Engineer: How does a small protein grip a surface where greasy helical patches sit among charged side chains, next to a strand whose backbone can take hydrogen bonds? The target is a pyruvate kinase C-terminal domain-containing protein from Aphidinae.

Its sequence: MLCFQSKPKIDPAHAVSIGCVEVSFKCHAAAIIVITTSGLLAQLIARYRPRRPVLAIVRHGKSARKLSVWRNVIALQYIDPIENIWSKEIENRTRFAMDFGKRKGILHQGNLVLHMSCSKQNAGLTP

The starting minibinder: MKKRKIPIKILIEVLEEVFPKVKLETEKQREYFKYFLKRLKELEKEGTEDSPEKLEEFVEKMEKSSKDPGENDLVSLLALIAALAKMIIRV

In silico complex, binder last:
């Protein structure tokens, strides 16, 4: 979605992405972990130029490949069995991303990370 | 892994910085944004920072209020920003 016209509007996904990047600056986050289905939230966050990597956790290879064109995004495909409880699914993907970040030297003990995800009830608001 | 909420003070600062970048179409939307910030600052003064239950209750209340006056998504947008930024994970 374009941000400007003769009377500019910013839709909710863009506003969330701008806010996420600004929070990452103020908190000195070492990374932004994004749990996304389509990859759109990760792309929007990347567009607003965070200073640290975006670790995007998706289940579909197509989403991961689409995200790979963004230099500040590291797209990780999560293939472990799906959890029926959404909060546990989120925790599992988050742990996967944290372990990856530690192995790659992106994250160290004591670092702060900003975590972005949506509930299944709010999937339409946060792609 | 320890989980912490974003401090309400930082959330307020971010919302104030994002506000000029989000063009609000109507005076009603601008009034809702100011009211939302006022209530969030009151929540901060109550010393409820890093209380996930209190922040979530506040966001849900503001979302319900927005739906009552029609299809205005501004309060829902601000509440979504607050909900999405509710966690900072320490490694």
């Amino acid at each position: 979605m374009l941000c400007f016209q003769s009377k500019p509007k910013i839709d909710p996904a863009h506003a969330v992405s701008i806010g996420c990047v600004e929070v990452s600056f103020k908190c000195h986050a070492a990374a932004i972990i994004v749990i996304t289905t389509s990859g759109l939230l990760a792309q929007l966050i990347a567009r607003y130029r965070p200073r640290r990597p975006v670790l995007a956790i998706v289940r579909h290879g197509k989403s991961a490949r689409k995200l790979s064109v963004w230099r500040n995004v590291i797209a990780l495909q999560y293939i472990d069995p799906i959890e029926n409880i959404w909060s546990k699914e989120i925790e599992n993907r988050t742990r996967f991303a944290m372990d990856f970040g530690k192995r790659k030297g992106i994250l160290h003990q004591g670092n702060l990370v900003l975590h972005m995800s949506c509930s299944k009830q709010n999937a339409g608001l946060t792609p | 892994m320890k989980k912490r909420k974003i401090p309400i003070k930082i959330l307020i600062e971010v919302l104030e910085e994002v506000f000029p970048k989000v063009k609000l179409e109507t005076e009603k939307q601008r009034e809702y944004f100011k009211y939302f910030l006022k209530r969030l600052k009151e929540l901060e003064k109550e010393g409820t920072e890093d209380s996930p239950e209190k922040l979530e209750e506040f966001v849900e209340k503001m979302e319900k209020s927005s739906k009552d006056p029609g299809e205005n998504d501004l309060v829902s947008l601000l509440a979504l920003i607050a909900a999405l930024a509710k966690m900072i994970i320490r490694v």

Analyst: Every structure and outcome here is a computed prediction, with no binding measurements behind it. Swaps always name binder residues.

Engineer: Binder Lys23 grazes target Pro8, Met87 brushes target Leu114 and His115, and Ser76 has no steady partner. Is K23E+S76G+M87S likely to harm binding?

Analyst: Yes, it is predicted to be harmful. Ser87 gains a backbone hydrogen bond with target His115, Glu23 makes only glancing contacts, and Gly76 has no steady ones. These contacts don't explain the loss.

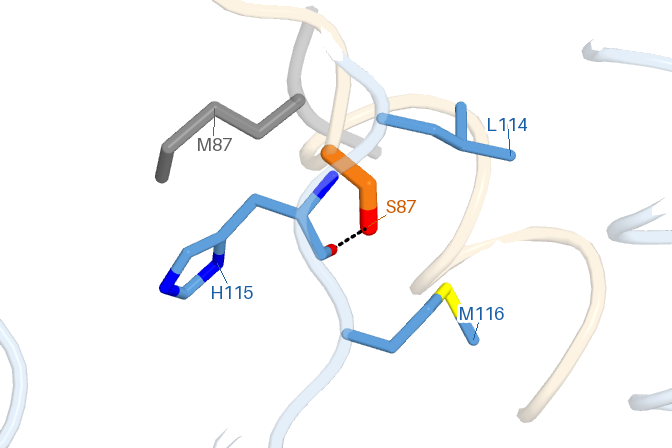
M87S beside target Leu114, His115 and Met116, with the old side chain gray, the new one orange and the target blue. In every panel, a dashed line is a polar contact in that particular model; the text goes by what most predictions agree on, which may be fewer bonds.

Engineer: Binder Glu17 and Glu25 form salt bridges with target Lys26 and Lys9, and Leu84 rests on target Val16 and Met116. Gain, loss or no change from E17D+E25A+L84I?

Analyst: A large predicted loss. The binder has no reliable placement, so disrupted charge pairs and a poorly fitting isoleucine are only guesses.

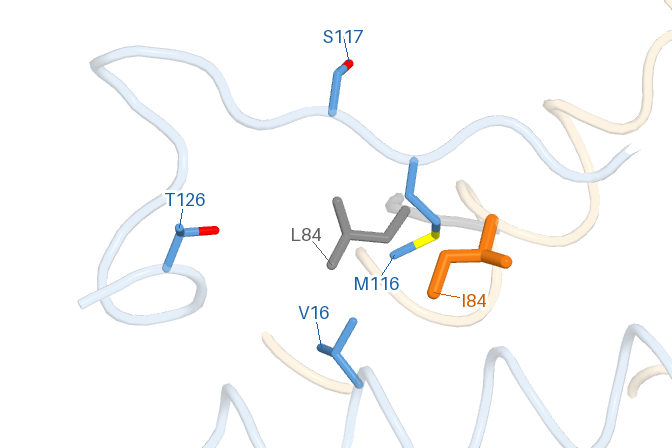
L84I near target Val16 and Met116.

Engineer: E17Q+V18A+E25N changes the same glutamates, plus Val18, which lies against target Ile18. Does it bind less well than the running best?

Analyst: Yes, far less well in the prediction. No dependable arrangement emerges. Removing both charges while shrinking a hydrophobic contact may cost too much.

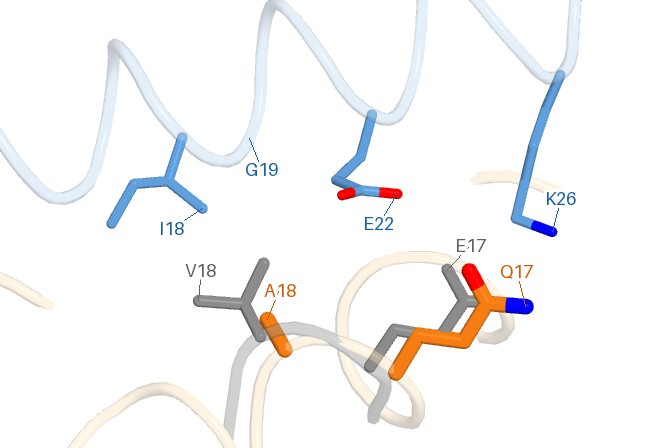
E17Q+V18A near target Ile18, Glu22 and Lys26.

Engineer: I6L+V18N+K23R alters the residues meeting target Val23, Ile18 and, faintly, Pro8. Does it bind more tightly?

Analyst: No, predicted binding is much weaker, and the docking is uncertain. Polar Asn18 may suit target Ile18 poorly, though that swap isn't isolated.

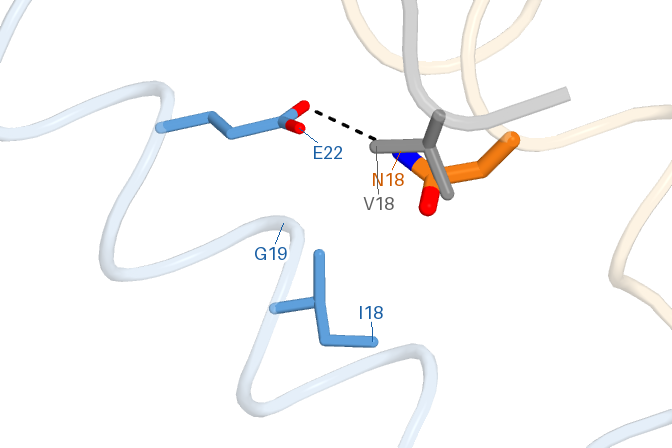
V18N near target Ile18, Gly19 and Glu22.

Engineer: E17M+I81V+L84V replaces the bridge to target Lys26, a light touch on target Val16, and the leucine on target Val16 and Met116. Is it likely to be harmful?

Analyst: Yes, a loss is predicted. Met17 lies against target Glu22 and binder Met87 gains a backbone bond, but Val81 loses contact and Val84 only skims target Val23. The shorter side chains probably leave the interface underfilled.

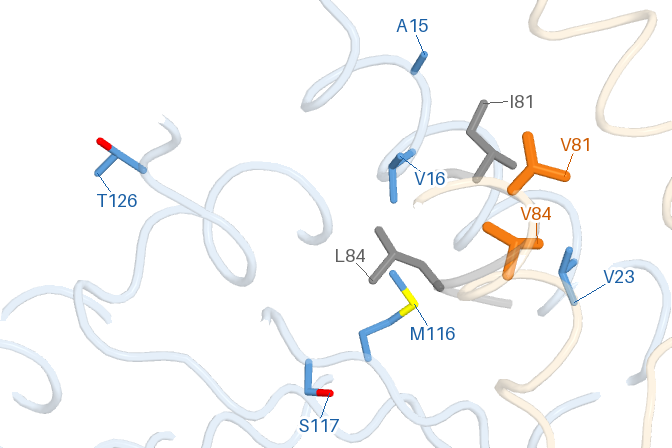
I81V+L84V near target Val16, Val23 and Met116.

Engineer: Binder Val22 brushes target Ile10 and Ala15, Lys23 grazes target Pro8, and Leu77 covers target Pro12. Gain, loss or no change from V22A+K23E+L77R?

Analyst: A large computed loss, so the start remains the running best. With no trustworthy pose, I can only infer that arginine's charge is unwelcome on that nonpolar patch.

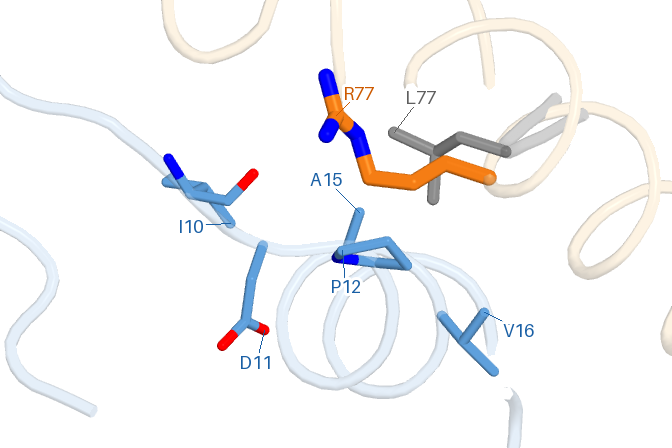
L77R, overlaid on the earlier design's pose, near target Ile10, Pro12 and Ala15.

Engineer: P20R+V22L+M87S replaces a proline with no steady partner and the lightly engaged Val22 and Met87. Does it bind less well?

Analyst: No, it is predicted to bind better, and becomes the running best. Leu22 reaches target Ala15 and Ile18, Ser87 bonds with the backbone of target His115, and Arg20 stays free. The binder shifts, adding contacts but losing Glu17's salt bridge. The larger leucine plausibly helps, though the credit can't be divided.

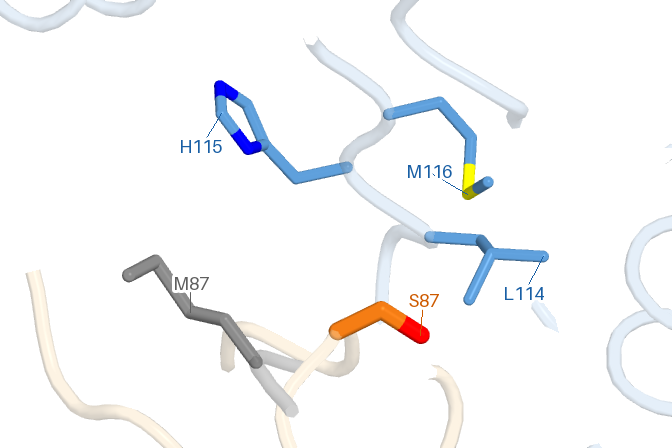
M87S beside target Leu114, His115 and Met116.

Engineer: Binder Val14 now sits on target Gly19, Glu22 and Val23, and Leu77 on target Ala15. Arg90 hydrogen-bonds to target Gly110 and touches target Leu112. Does V14K+L77V+R90T bind more tightly?

Analyst: No, modelled binding is far weaker, without a settled pose. A long, charged lysine may not fit so close to the target helix.

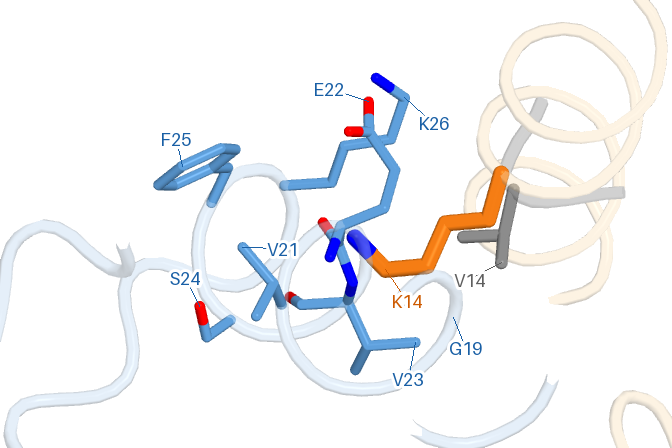
V14K, overlaid on the earlier design's pose, near target Gly19, Glu22 and Val23.

Engineer: Binder Leu24 grazes target Ile10, and Leu77 meets target Ala15. Ile89 contacts target Met98 and His115 while pairing backbones with target Val113. Is L24I+L77F+I89E likely to hurt?

Analyst: Yes, weaker binding is expected. Ile24 and Phe77 both settle on target Ile10. Glu89 keeps the pairing and hydrogen-bonds to target His115, but leaves target Met98, a hydrophobic contact that may be worth more.

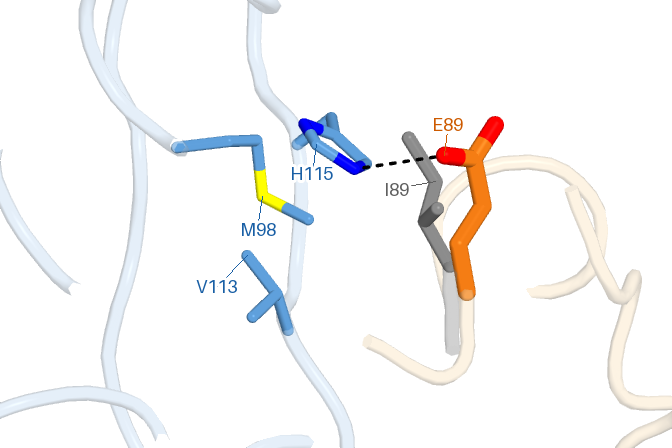
I89E near target Met98, Val113 and His115.

Engineer: Binder Lys21 leans on target Ile18, Asp73 skims target Ile10, and Leu80 covers target Pro12 and Val16. Gain, loss or no change from K21R+D73T+L80G?

Analyst: A predicted gain, and all three carry forward. Arg21 keeps target Ile18, Thr73 picks up target Pro12, and Gly80 hardly reaches target Val16. Threonine may suit this nonpolar patch better than aspartate, offsetting the lost leucine.

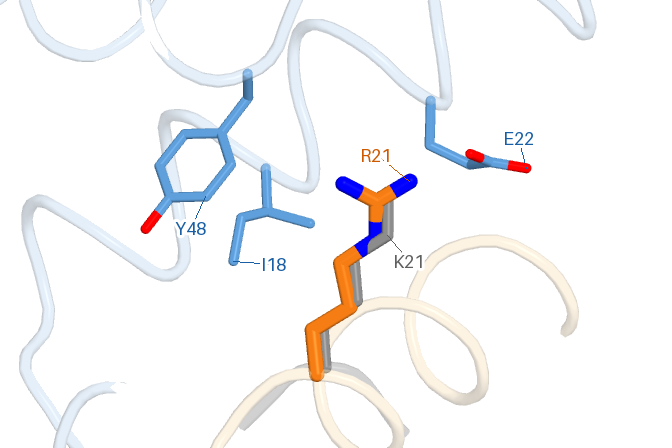
K21R near target Ile18, Glu22 and Tyr48.

Engineer: V14H+E25Y+R90T changes the valine over target Gly19, the glutamate against target Lys9 and the arginine bonded to target Gly110. Does it bind less well?

Analyst: Yes, much less well by prediction. His14 makes new hydrogen bonds and Tyr25 meets target Lys7 and Pro8, but Thr90 lacks arginine's bond, and binder Ile10, Glu13 and Glu17 lose contacts. Histidine's bulk may pry their helix away.

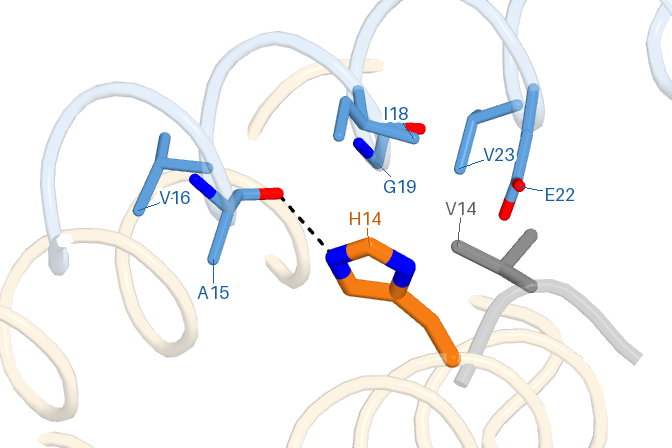
V14H near target Ala15, Gly19 and Glu22.

Engineer: Binder Val14, Leu84 and Ile88 all touch target Val23. Leu84 also meets target Gly19, Cys20 and Met116, and Ile88 target Leu112 and Leu114. Does V14A+L84F+I88T bind more tightly?

Analyst: No, computed binding is far weaker. Ala14 retains target Glu22, Phe84 lies on target Val16, Cys20 and Met116, and Thr88 retains target Leu114. All let go of target Val23, which probably loosens the hydrophobic center.

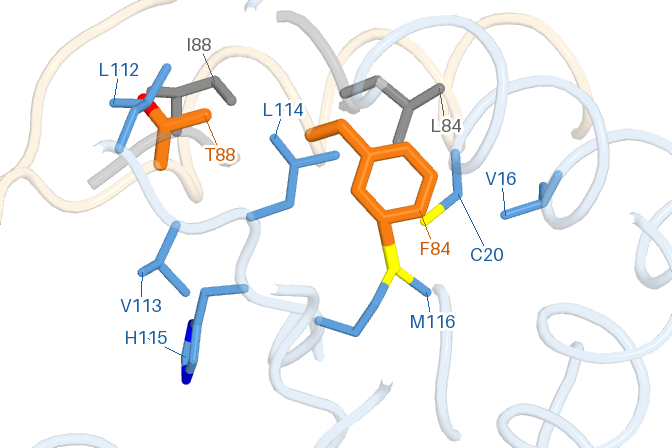
L84F+I88T near target Val16, Cys20, Leu114 and Met116.

Engineer: Binder Ile6 spans target Val23 and Cys27, Ser76 grazes target Pro12, and Ile88 sits as before. Is I6V+S76G+I88A likely to be harmful?

Analyst: No, it is predicted to help, and is the new running best. Val6 keeps only target Val23, Ala88 only target Leu112, and Gly76 still grazes the proline. The thinner contacts don't account for the gain.

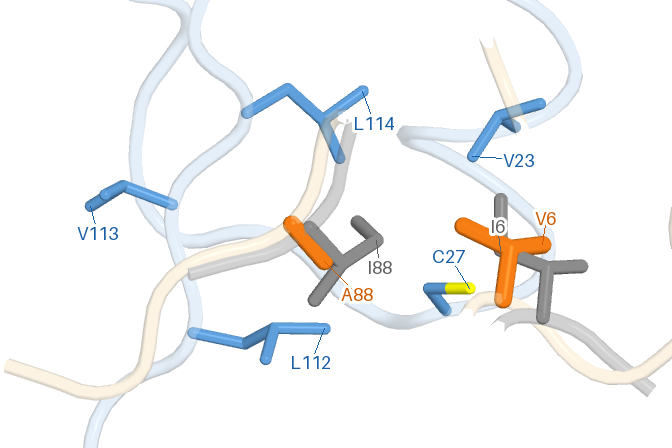
I6V+I88A near target Val23, Cys27, Leu112 and Leu114.

Engineer: Binder Lys23 now shares a backbone bond with target Pro8, while Lys34 and Ser66 have no lasting contact. Gain, loss or no change from K23E+K34F+S66A?

Analyst: Essentially no predicted change, so the running best stands. Glu23 keeps the bond and touches target Lys7, and the others stay clear. A backbone bond presumably tolerates either charge.

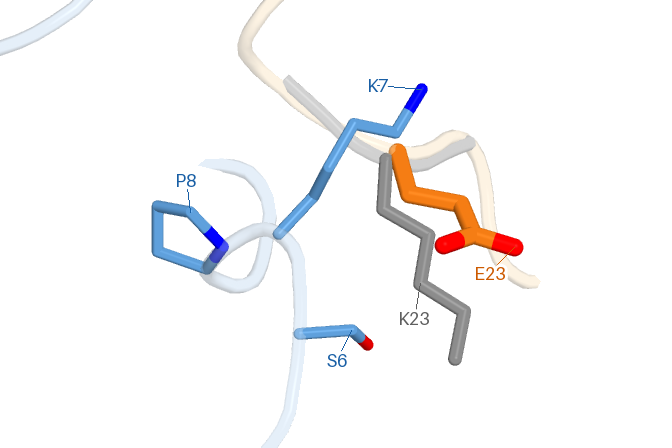
K23E near target Ser6, Lys7 and Pro8.

Engineer: K23Q+L84W+K86M changes that lysine, the leucine on target Gly19, Cys20, Val23 and Met116, and the unengaged Lys86. Does it bind less well?

Analyst: Yes, far less well, as modelled. Trp84 keeps those partners and adds target Leu114 and His115, Gln23 loses the backbone bond, and Met86 stays free. Tryptophan may be too bulky, but the contacts don't settle it.

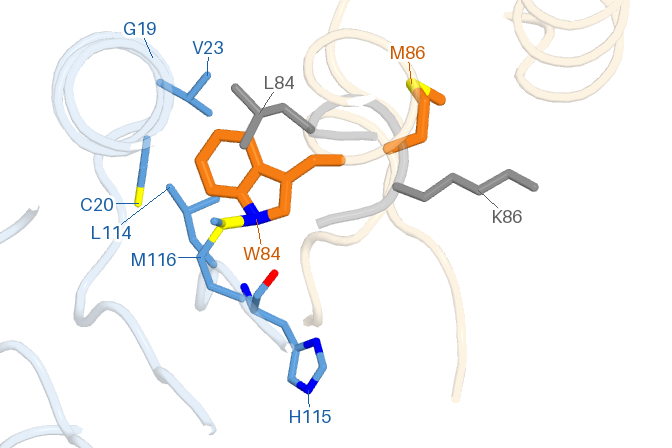
L84W+K86M near target Cys20, Val23, His115 and Met116.

Engineer: Binder Ile81 brushes target Ala15, Val16 and Gly19, Ile89 holds target Met98, and Arg90 bonds to target Gly110. Does I81V+I89K+R90H bind more tightly?

Analyst: No, binding is predicted to weaken. Val81 loses contact, His90 loses the bond, and Lys89 keeps its backbone pairing but leaves target Met98. Glu89 does likewise, suggesting this position prefers a nonpolar side chain.

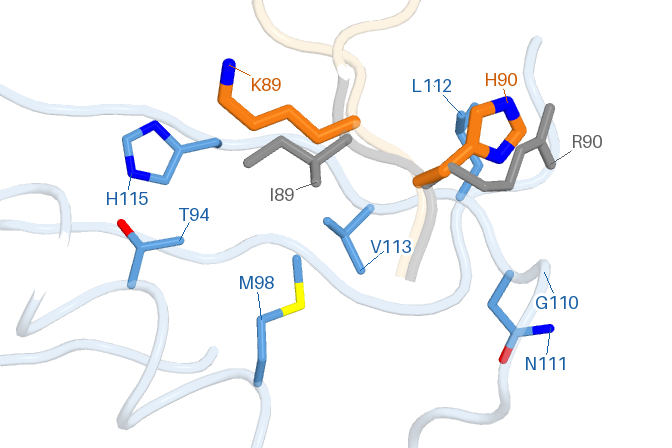
I89K+R90H near target Met98, Gly110, Val113 and His115.

Engineer: Which design is best overall?

Analyst: The one carrying I6V+P20R+K21R+V22L+D73T+S76G+L80G+M87S+I88A. It is predicted to bind far better than the start, with a confidently modelled interface.

Its sequence: MKKRKVPIKILIEVLEEVFRRLKLETEKQREYFKYFLKRLKELEKEGTEDSPEKLEEFVEKMEKSSKDPGENTLVGLLAGIAALAKSAIRV

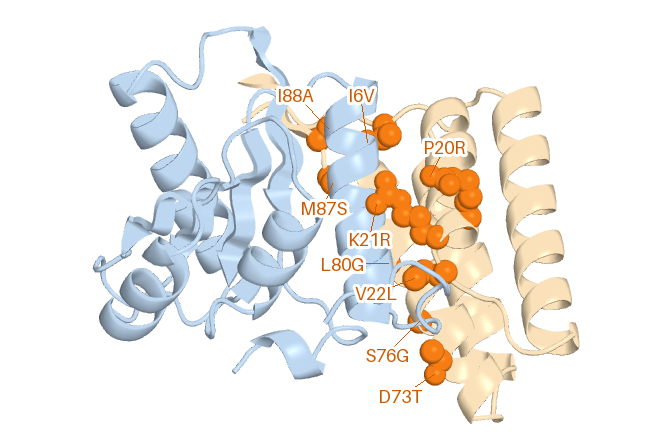
The final complex, with the target pale blue, the binder pale orange and side chains that differ from the start as orange spheres.

Engineer: What does this target want from a binder?

Analyst: The predictions favor modest aliphatic side chains against its helix: binder Val14 and Leu84 around target Gly19 and Val23, and Val18 and Leu22 on target Ala15 and Ile18. Binder Thr73 and Leu77 cover target Ile10 and Pro12, and Arg21 pairs with target Glu22.

They also favor backbone pairing, from binder Ser87, Ile89 and Val91 to target His115, Val113, Asn111 and Gly110, with nonpolar Ile89 reaching target Met98. Small residues are tolerated at binder positions 76, 80 and 88.

Since the swaps come in groups, the warnings are inferences: avoid charge at binder positions 77 and 89, smaller or polar residues at 18, and changes of size or shape at 14 and 84. Extra hydrogen bonds don't appear to make up for lost hydrophobic fit.